An antibody Fv against a Streptomyces GyrI-like protein

The starting design was an antibody Fv set against a GyrI-like small molecule binding domain-containing protein from Streptomyces, possibly a single domain of it. All structures and effects on binding described here were inferred by computation, and none was observed experimentally.

Target sequence: MRYRIVEKEEFRVVGRKARVPLVHEGGNPAIAGFVRGIGPETLGRITALSDQGPAGIVGVSDRLDPSRAEGTELDYHHGVVTCAEAPEDMDVLAVPAGI

Starting Fv: VH: QVQLVQSGAEVKKPGSSVKVSCKASGGSIFRHIYGWVRQAPGQGLEWVGSVDHMIEEENYARKFQGRVTITADKSSNIAYMELTSLRFEDTAVYYCARLMVLEFGDIIIHGYNPLDVWGQGTTVTVSS VL: QSALTQPPSASGSPGQSVTISCTGTYNDSKYYPFVSWYQQHAGKVPKLMIFENNKRPSGVPDRFSGSKSGNTASLTVSGLQAEDEADYYCSSYDAKYQEIVFGGGTKLTVL

Computed backbone of the complex, before any changes:
């Protein structure tokens, strides 16, 4: 069972993002290749920003096609949930407060 | 509803290896992170590690680094945890468990959320 | 040694409230921003009772509540019932070592 959080303060995901195809079953080679390409120095800088829950590196999908069909595109973020200011070379996803 | 069903009890000798399976029903093992937790007799819970099979990202606890490998088989929807170079202290119940996915509208977060679904556990006894 | 410290035992009589503490060994609460609590009856698998310090999964009674102040989290069981007798584990994520950590556990006895 998935848990939905309907009330939460605004938060940010800071890291790197890529536009990738949706894959319903099995691994996602585009995401795996993207993550491998981040590199250990950049990943360390991202990890150091983690200061909110869930802690540590998270994978975040947004901007999905409404159909959710195989092969449609989404934004995949590999980053941390944080209140810290994002470095200029990192991507930011702002998640507004939910009801 | 997702259920996790694990393989049966194992008796192993020191120095050997064990491979525990965890079959998920009601959901793909490639859409959640599945972790492994162990509990020695009369002791507390201890993190072993996880693999995010979607993105091929491994996270093994420092204590088990180099001795544990977590894999999955897509066609059977089974995850495996293999622990090598077994010692008497590895005697424990080994649980697979699913990390919770958090959703905010269309935003989906996969990460080190809490463990919301647990397998029944697999007793591994290391004995000479 | 566990990175999260819990008392080894706690007790109370039916109808009373009991609070179990969980303290991080680091003095910087940033490394343990959110705490979860698990209940484990003897011979059974753990069950998630509290996540993100104070949230209850569906089906967990509201007499279970959680809080966190600084590097110390608390689980409070009010209206104590016989079936609450179990082991309770706190858990968090250690971002420094990128691993989940558990407290040593607290055996709750209902007198």
């Amino acid at each position: 069972m998935r848990y939905r959080i309907v009330e939460k303060e605004e938060f940010r995901v800071v890291g790197r993002k890529a536009r990738v195809p949706l894959v319903h079953e099995g691994g996602n080679p585009a995401i795996a290749g993207f993550v491998r390409g981040i590199g250990p120095e950049t990943l360390g800088r991202i990890t150091a920003l983690s200061d909110q829950g869930p802690a540590g590196i998270v994978g975040v999908s947004d901007r999905l096609d409404p159909s959710r069909a195989e092969g449609t595109e989404l934004d995949y973020h590999h980053g941390v949930v944080t209140c810290a200011e994002a470095p200029e070379d990192m991507d930011v996803l702002a998640v507004p407060a939910g009801i | 509803q997702v259920q996790l069903v694990q393989s049966g009890a194992e008796v192993k000798k020191p120095g050997s290896s064990v491979k525990v399976s965890c079959k998920a029903s009601g959901g793909s093992i490639f859409r959640h992170i599945y972790g492994w937790v162990r509990q020695a007799p009369g002791q507390g819970l201890e993190w072993v590690g996880s693999v995010d099979h979607m993105i091929e990202e491994e996270n093994y606890a420092r204590k088990f680094q180099g001795r544990v490998t977590i894999t999955a088989d897509k066609s059977s929807n089974i995850a495996y945890m293999e622990l090598t170079s077994l010692r008497f202290e590895d005697t424990a119940v080994y649980y697979c468990a699913r990390l919770m996915v958090l959703e905010f509208g269309d935003i989906i977060i996969h990460g080190y959320n809490p463990l919301d679904v647990w397998g029944q556990g697999t007793t591994v006894t290391v004995s000479s | 040694q566990s990175a999260l410290t819990q008392p080894p035992s706690a007790s109370g009589s039916p109808g009373q409230s009991v609070t179990i503490s969980c303290t991080g060994t680091y003095n910087d609460s940033k490394y343990y921003p959110f705490v979860s609590w698990y209940q484990q009856h003897a011979g059974k698998v753990p069950k998630l009772m509290i996540f993100e310090n104070n949230k209850r999964p569906s089906g967990v009674p509201d007499r279970f509540s959680g809080s966190k102040s600084g590097n110390t989290a608390s689980l409070t069981v009010s209206g104590l019932q016989a079936e609450d007798e179990a082991d309770y584990y706190c858990s968090s994520y250690d971002a420094k070592y990128q691993e989940i950590v558990f407290g040593g556990g607290t055996k709750l006895t209902v007198l």

Heavy-chain and light-chain residues carry the prefixes H: and L: and are numbered sequentially along each chain. Unprefixed residues belong to the target.

The long CDR-H3 loop lay between the target's N-terminal segment and a strand, to which H:Ile108 and H:His110 made backbone hydrogen bonds at Ser61 and Gly59. Its hydrophobic side chains met Tyr3, Ile5, Phe11, Val58, Val60 and Val95. CDR-H1 rested on the loop around Gly26, CDR-H2 reached the helix bearing Ile31 and Arg36, and the light chain covered the loop from Gln52 to Gly56. Each subsequent design was made from, and compared with, the best so far, called the baseline.

Design 1 introduced H:Gly105→His in CDR-H3, which was predicted to be beneficial. The glycine had only grazed Arg4, whereas the histidine lay against Pro96 and hydrogen-bonded to its backbone. Neighbouring H:Phe104 gained contact with Val95, although H:Asp106 lost its salt bridge to Arg68. An imidazole offers both a flat face and a hydrogen-bond donor, which probably suited a proline with an available carbonyl. This design became the baseline.

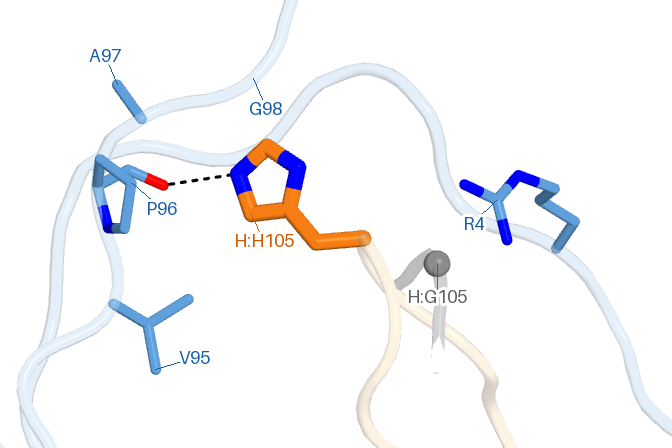
H:Gly105→His near Arg4 and Val95 to Gly98, with the old residue in gray, the new side chain in orange and target residues in blue. The close-ups each come from a single predicted structure, whose polar contacts are dashed; only those that persist from model to model count as bonds in the text.

Design 2, H:Leu102→Tyr + L:Tyr31→Lys, was predicted to bind more weakly. In CDR-H3, the tyrosine kept the leucine's contact with Ile5 and also reached Pro54, while neither residue at the CDR-L1 position engaged the target steadily. The surroundings shifted: L:Pro33 and L:Tyr93 left Ala55, L:Phe34 moved onto it, and H:Phe104 left Lys8. That rearrangement may have outweighed the added contact, but could not be assigned to either substitution. The pair was dropped.

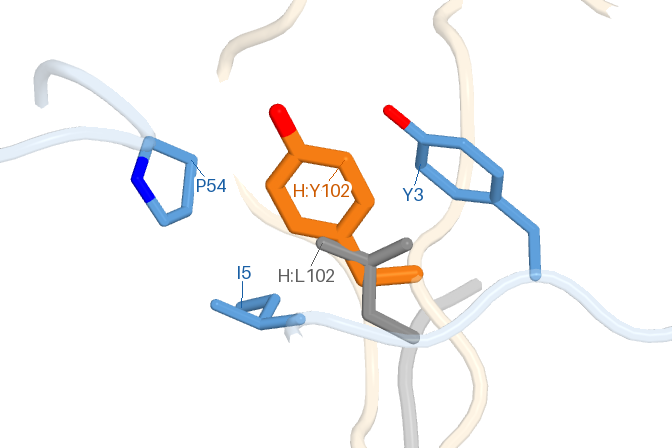
H:Leu102→Tyr with Tyr3, Ile5 and Pro54.

Design 3 combined H:Phe30→Asn + H:Val101→Leu + H:Asp106→Thr and was much less likely to bind, by the model. H:Phe30 had covered Gly26 and Gly27, H:Val101 had touched Arg2 and paired with the backbone of Tyr3, and H:Asp106 had made only glancing contact with Ser61 and Asp62. No reliable placement emerged for the variant, so its contacts could not be read. Exchanging an aromatic ring for a small amide was one plausible cause among the three.

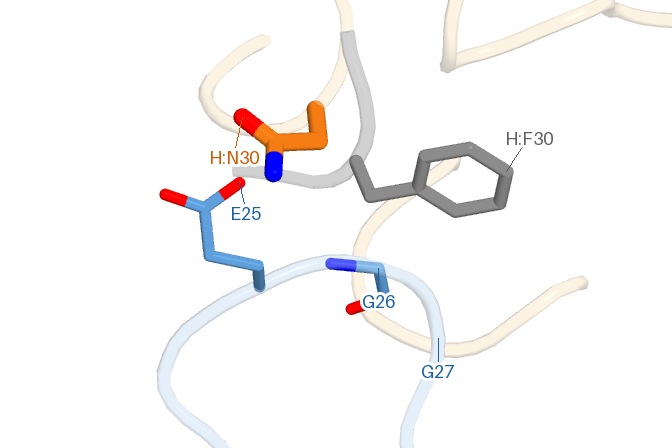
H:Phe30→Asn with Glu25, Gly26 and Gly27.

In design 4, H:Met100→Phe + H:Phe104→Leu, the modelled interface deteriorated sharply. H:Phe104 had filled a broad site formed by Ile5, Lys8, Phe11, Val95 and Gly98, of which leucine reached only Lys8 and Phe11. At H:100, the new ring lay on Arg4 instead of Tyr3, the methionine's partner. Either loss of packing could have mattered, and the return of the salt bridge between H:Asp106 and Arg68 did not compensate.

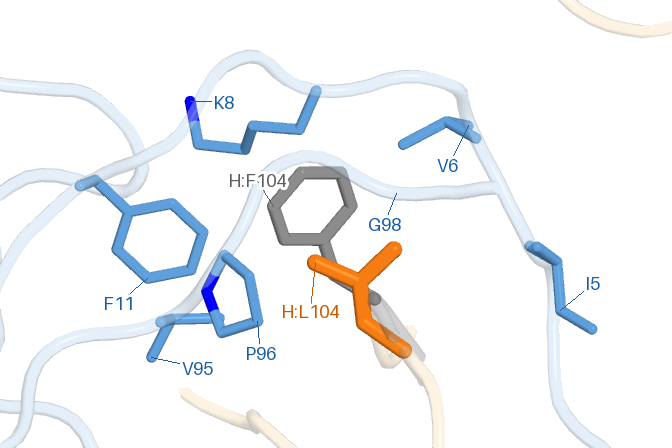
H:Phe104→Leu with Ile5, Lys8, Phe11, Val95 and Gly98.

Design 5 carried H:Met100→Gly alone, a substitution expected to hurt greatly. Glycine kept only a trace of the contact with Tyr3. Farther away, H:Phe104 left Lys8, H:Glu56 lost its salt bridge to Arg36, and H:Arg31 lost its hydrogen bond to the Gly26 backbone. Methionine adapts well to an aromatic surface, and replacing it with glycine probably both removed that packing and loosened the base of CDR-H3.

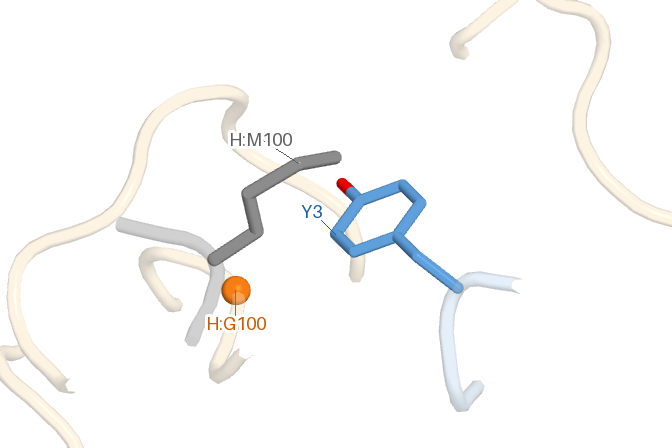
H:Met100→Gly beside Tyr3.

Design 6, H:Phe30→Met in CDR-H1, was predicted to be deleterious. Methionine still touched Gly26 but no longer Gly27, and both H:Arg31 and the framework residue H:Lys74 lost their contacts with Gly26. Glycines leave the peptide backbone exposed, and a flat ring probably covers such a surface better than a flexible chain does.

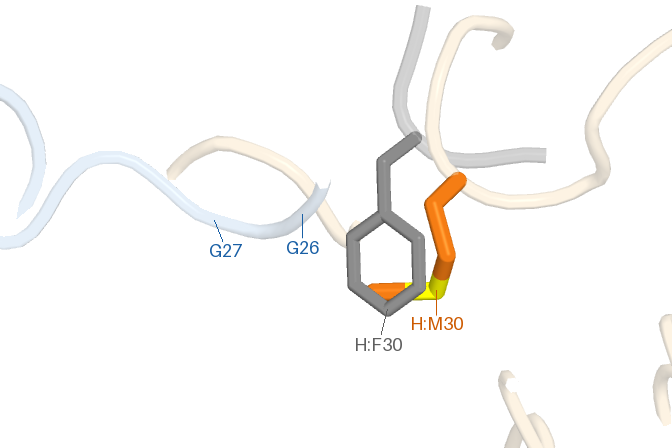
H:Phe30→Met with Gly26 and Gly27.

With H:Ile109→Val + H:Asp116→Arg, design 7 was predicted to bind far more weakly. The isoleucine had contacted Pro54, Val58 and Val60, and the shorter valine retained only Val58. Neither residue at H:116 made a steady target contact, but reversing a charge at the base of CDR-H3 could have disturbed the loop's support. The light chain gained contacts with Asp51 and Gly53, and H:Arg31 again let go of Gly26. The effects of the two substitutions could not be separated.

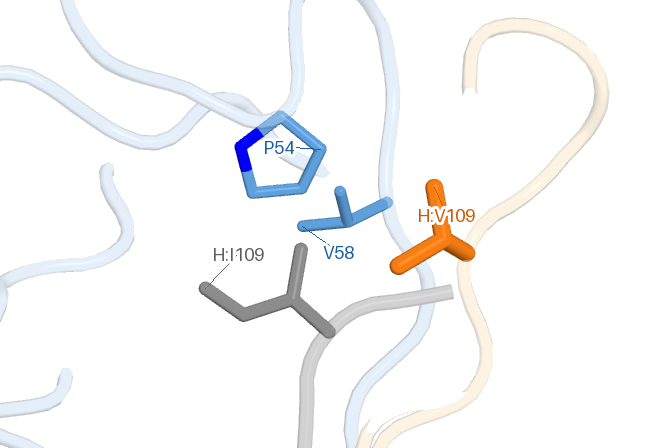
H:Ile109→Val with Pro54 and Val58, the old binder superimposed on the new pose.

Design 8 paired H:Glu57→Gly + H:Arg98→Ile and was less likely to bind, by the model. The CDR-H2 glutamate had only brushed Val35 and His78, and the CDR-H3 arginine had only brushed Met1. Neither replacement held a target contact, and the bond from H:Arg31 to Gly26 was lost. These small differences did not readily explain the result.

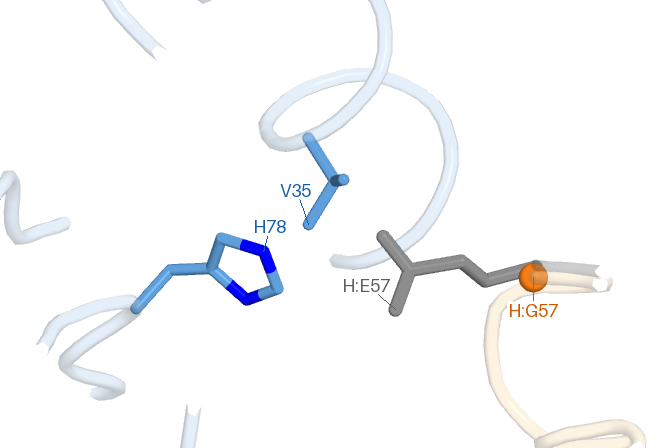
H:Glu57→Gly with Val35 and His78.

Design 9 made the single substitution H:Phe30→Ile, and the modelled interface deteriorated markedly. Isoleucine made no lasting contact with the target. The hydrogen bond from H:Arg31 to Gly26 disappeared, as did the backbone bond from H:Met54 to Asn28 and the salt bridge from H:Glu56 to Arg36. Together with the methionine result, this suggested that hydrophobicity was not enough here, and that the ring's shape helped to seat both CDR-H1 and CDR-H2.

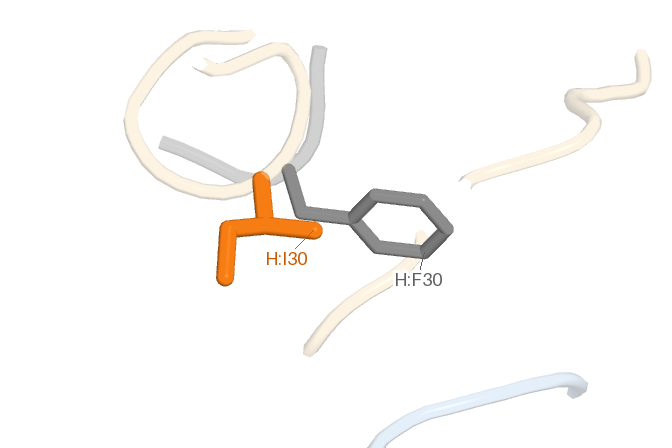
H:Phe30→Ile, with the old binder superimposed on the new pose and no target residue near enough to draw.

Design 10, H:Phe104→Tyr, was expected to hurt binding. Tyrosine kept Lys8, Phe11, Val95 and Gly98 and exchanged Ile5 for Ile99, while H:Asp106 regained its salt bridge to Arg68. The similar contacts gave no clear explanation. A hydroxyl is costly to bury without a hydrogen-bond partner, and it may have displaced the ring in this largely nonpolar site.

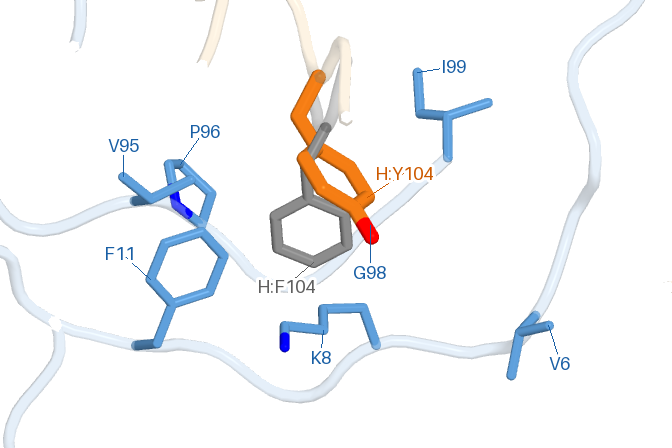
H:Phe104→Tyr with Lys8, Phe11, Val95, Gly98 and Ile99.

Design 11 introduced H:Ile108→Ala, which was predicted to be strongly deleterious. The isoleucine had rested against Arg2 and made a backbone hydrogen bond with Ser61. Alanine did neither, making only marginal contact with Gly59 and Val60, and H:Arg31 lost its bond to Gly26. Since alanine has the same backbone groups, the larger side chain had probably helped to hold this part of CDR-H3 against the target strand.

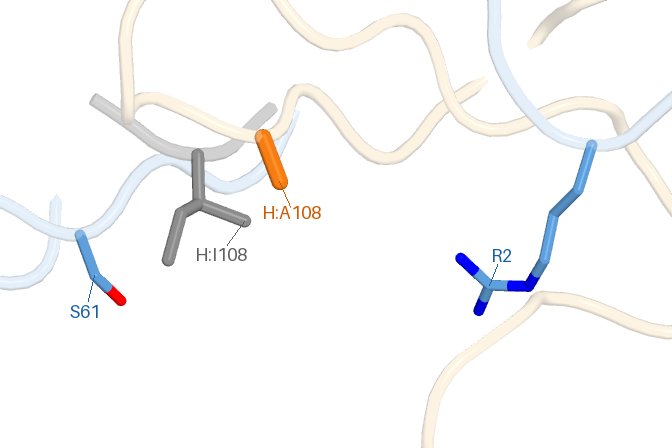
H:Ile108→Ala with Arg2 and Ser61.

Design 12, H:Arg31→Lys + H:His32→Gln + H:Leu102→Glu, was far less likely to bind, by the model. In the baseline, the arginine bonded to the Gly26 backbone, the histidine lay at the edge of Met1, and the leucine sat on Ile5. The variant could not be positioned with confidence. A carboxylate would be a poor partner for Ile5, although the CDR-H1 substitutions may also have contributed.

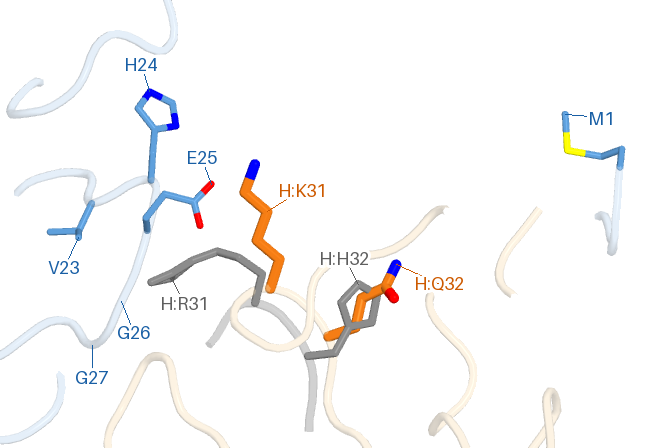
H:Arg31→Lys + H:His32→Gln with Met1 and Val23 to Gly27.

In design 13, H:Arg31→Ser + H:Met100→Gly + H:Ile108→Met was expected to hurt severely. The original residues had engaged Gly26, Tyr3, and Arg2 and Ser61, respectively, and no dependable model of the new complex was obtained. Glycine at H:100 had already been very unfavorable alone, so the result said little about the other two substitutions.

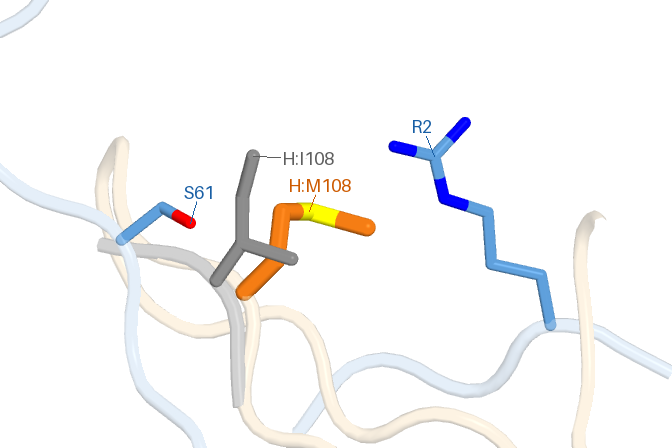
H:Ile108→Met with Arg2 and Ser61.

Design 14, H:Leu102→Tyr + H:His110→Arg + L:Pro57→Leu, was predicted to bind more tightly. The tyrosine now spanned Tyr3 and Ile5, and the CDR-L2 leucine settled against Tyr3, which proline had scarcely reached. The arginine preserved the backbone bond to Gly59, though not the histidine's packing there. L:Lys30 gained contact with Asp51, and L:Pro33 with Gln52 and Gly53, while H:Arg31 lost its bond to Gly26. Fuller enclosure of Tyr3 was a plausible source of the gain, but no substitution was isolated, and the same tyrosine had fared differently in design 2. All three entered the baseline.

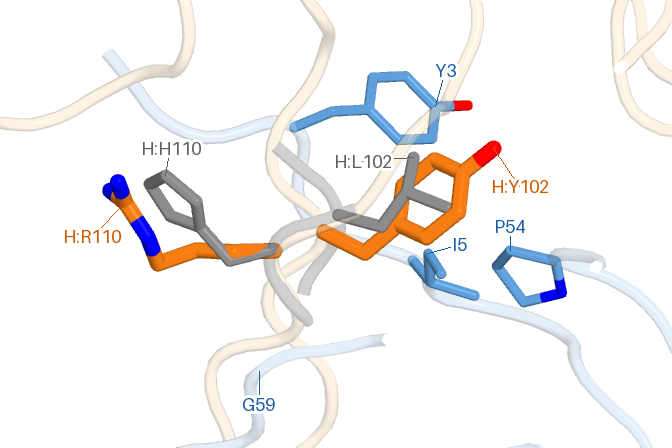
H:Leu102→Tyr + H:His110→Arg with Tyr3, Ile5, Pro54 and Gly59.

Design 15 carried H:Ile108→Met alone and was predicted to be neutral. Methionine kept the backbone bond to Ser61 and added packing against that residue, and H:Arg110 gained packing on Gly59. In exchange, H:Arg98 lost a hydrogen bond to Met1, and H:Val101 lost its contacts with Arg2 and Tyr3. Unlike alanine, methionine apparently had enough bulk to maintain the strand pairing. The baseline kept isoleucine.

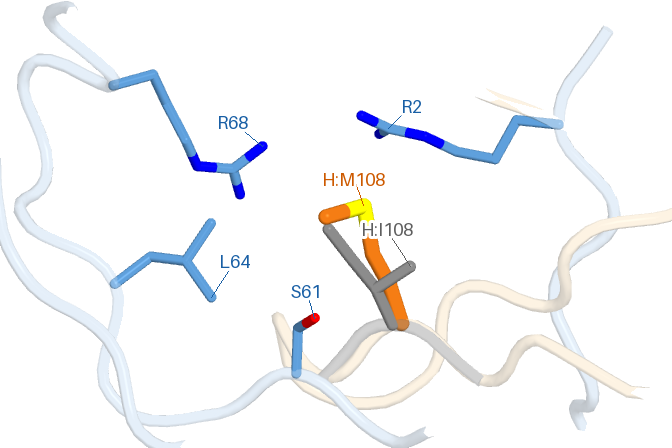
H:Ile108→Met with Arg2, Ser61, Leu64 and Arg68.

With H:Ile109→Val + L:Tyr31→Lys in design 16, the modelled interface improved greatly. Valine contacted only Val60, where isoleucine had also reached Phe11 and Val58, and the lysine, like the tyrosine, had no steady target contact. Elsewhere, H:Met54 gained Tyr76, H:Ile55 gained Ala32 and H:Tyr102 gained Lys8, while H:Glu56 left Arg36 and L:Lys30 left Asp51. The local contacts did not explain the gain, which may have come from a subtle reseating of the Fv. Each substitution had earlier appeared in an unfavorable pair, so their effects seemed to depend on context. Both were retained.

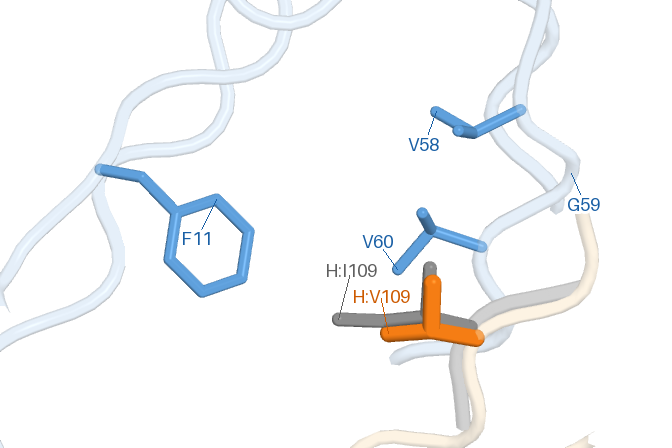
H:Ile109→Val with Phe11, Val58, Gly59 and Val60.

Design 16 was the best overall, with a confidently modelled interface, and was predicted to bind far more tightly than the starting Fv. It carried H:Leu102→Tyr + H:Gly105→His + H:Ile109→Val + H:His110→Arg + L:Tyr31→Lys + L:Pro57→Leu.

Final Fv: VH: QVQLVQSGAEVKKPGSSVKVSCKASGGSIFRHIYGWVRQAPGQGLEWVGSVDHMIEEENYARKFQGRVTITADKSSNIAYMELTSLRFEDTAVYYCARLMVYEFHDIIVRGYNPLDVWGQGTTVTVSS VL: QSALTQPPSASGSPGQSVTISCTGTYNDSKKYPFVSWYQQHAGKVPKLMIFENNKRLSGVPDRFSGSKSGNTASLTVSGLQAEDEADYYCSSYDAKYQEIVFGGGTKLTVL

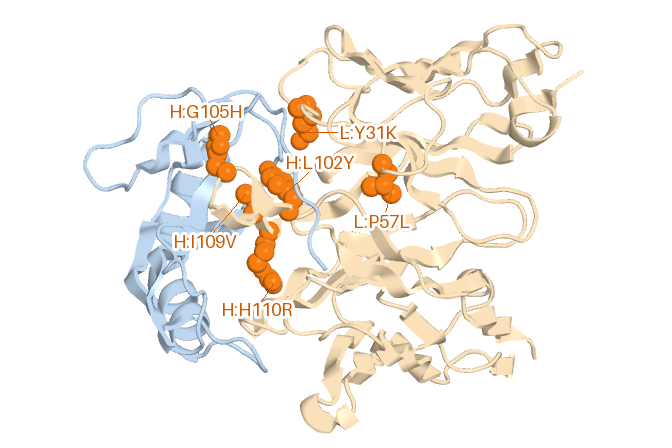
The final complex, with the target in pale blue, the binder in pale orange and side chains that differ from the start as orange spheres.

For this target, the predictions favor a CDR-H3 that pairs its backbone with Tyr3, Ile5, Gly59 and Ser61 and supports those bonds with well-fitted side chains. They favor phenylalanine at H:104 in the site around Phe11 and Val95, histidine at H:105 against Pro96, and a sizeable nonpolar residue, isoleucine or methionine, at H:108. Tyr3 is best served by methionine at H:100, with tyrosine at H:102 and leucine at L:57 supported only as part of a combination. The same caution applies to valine at H:109, arginine at H:110 and lysine at L:31. Outside CDR-H3, the predictions favor phenylalanine at H:30 over Gly26 and Gly27, and the best design also kept hydrophobic CDR-H2 contacts around Ile31.

The predictions argue against stripping the side chain at H:100 or H:108, replacing the ring at H:30 with an aliphatic chain, or adding a hydroxyl at H:104. The salt bridges from H:Asp106 and H:Glu56 and the hydrogen bond from H:Arg31 to Gly26 were each lost in a design that improved, so the model appears to favor close packing and backbone pairing over these peripheral polar contacts.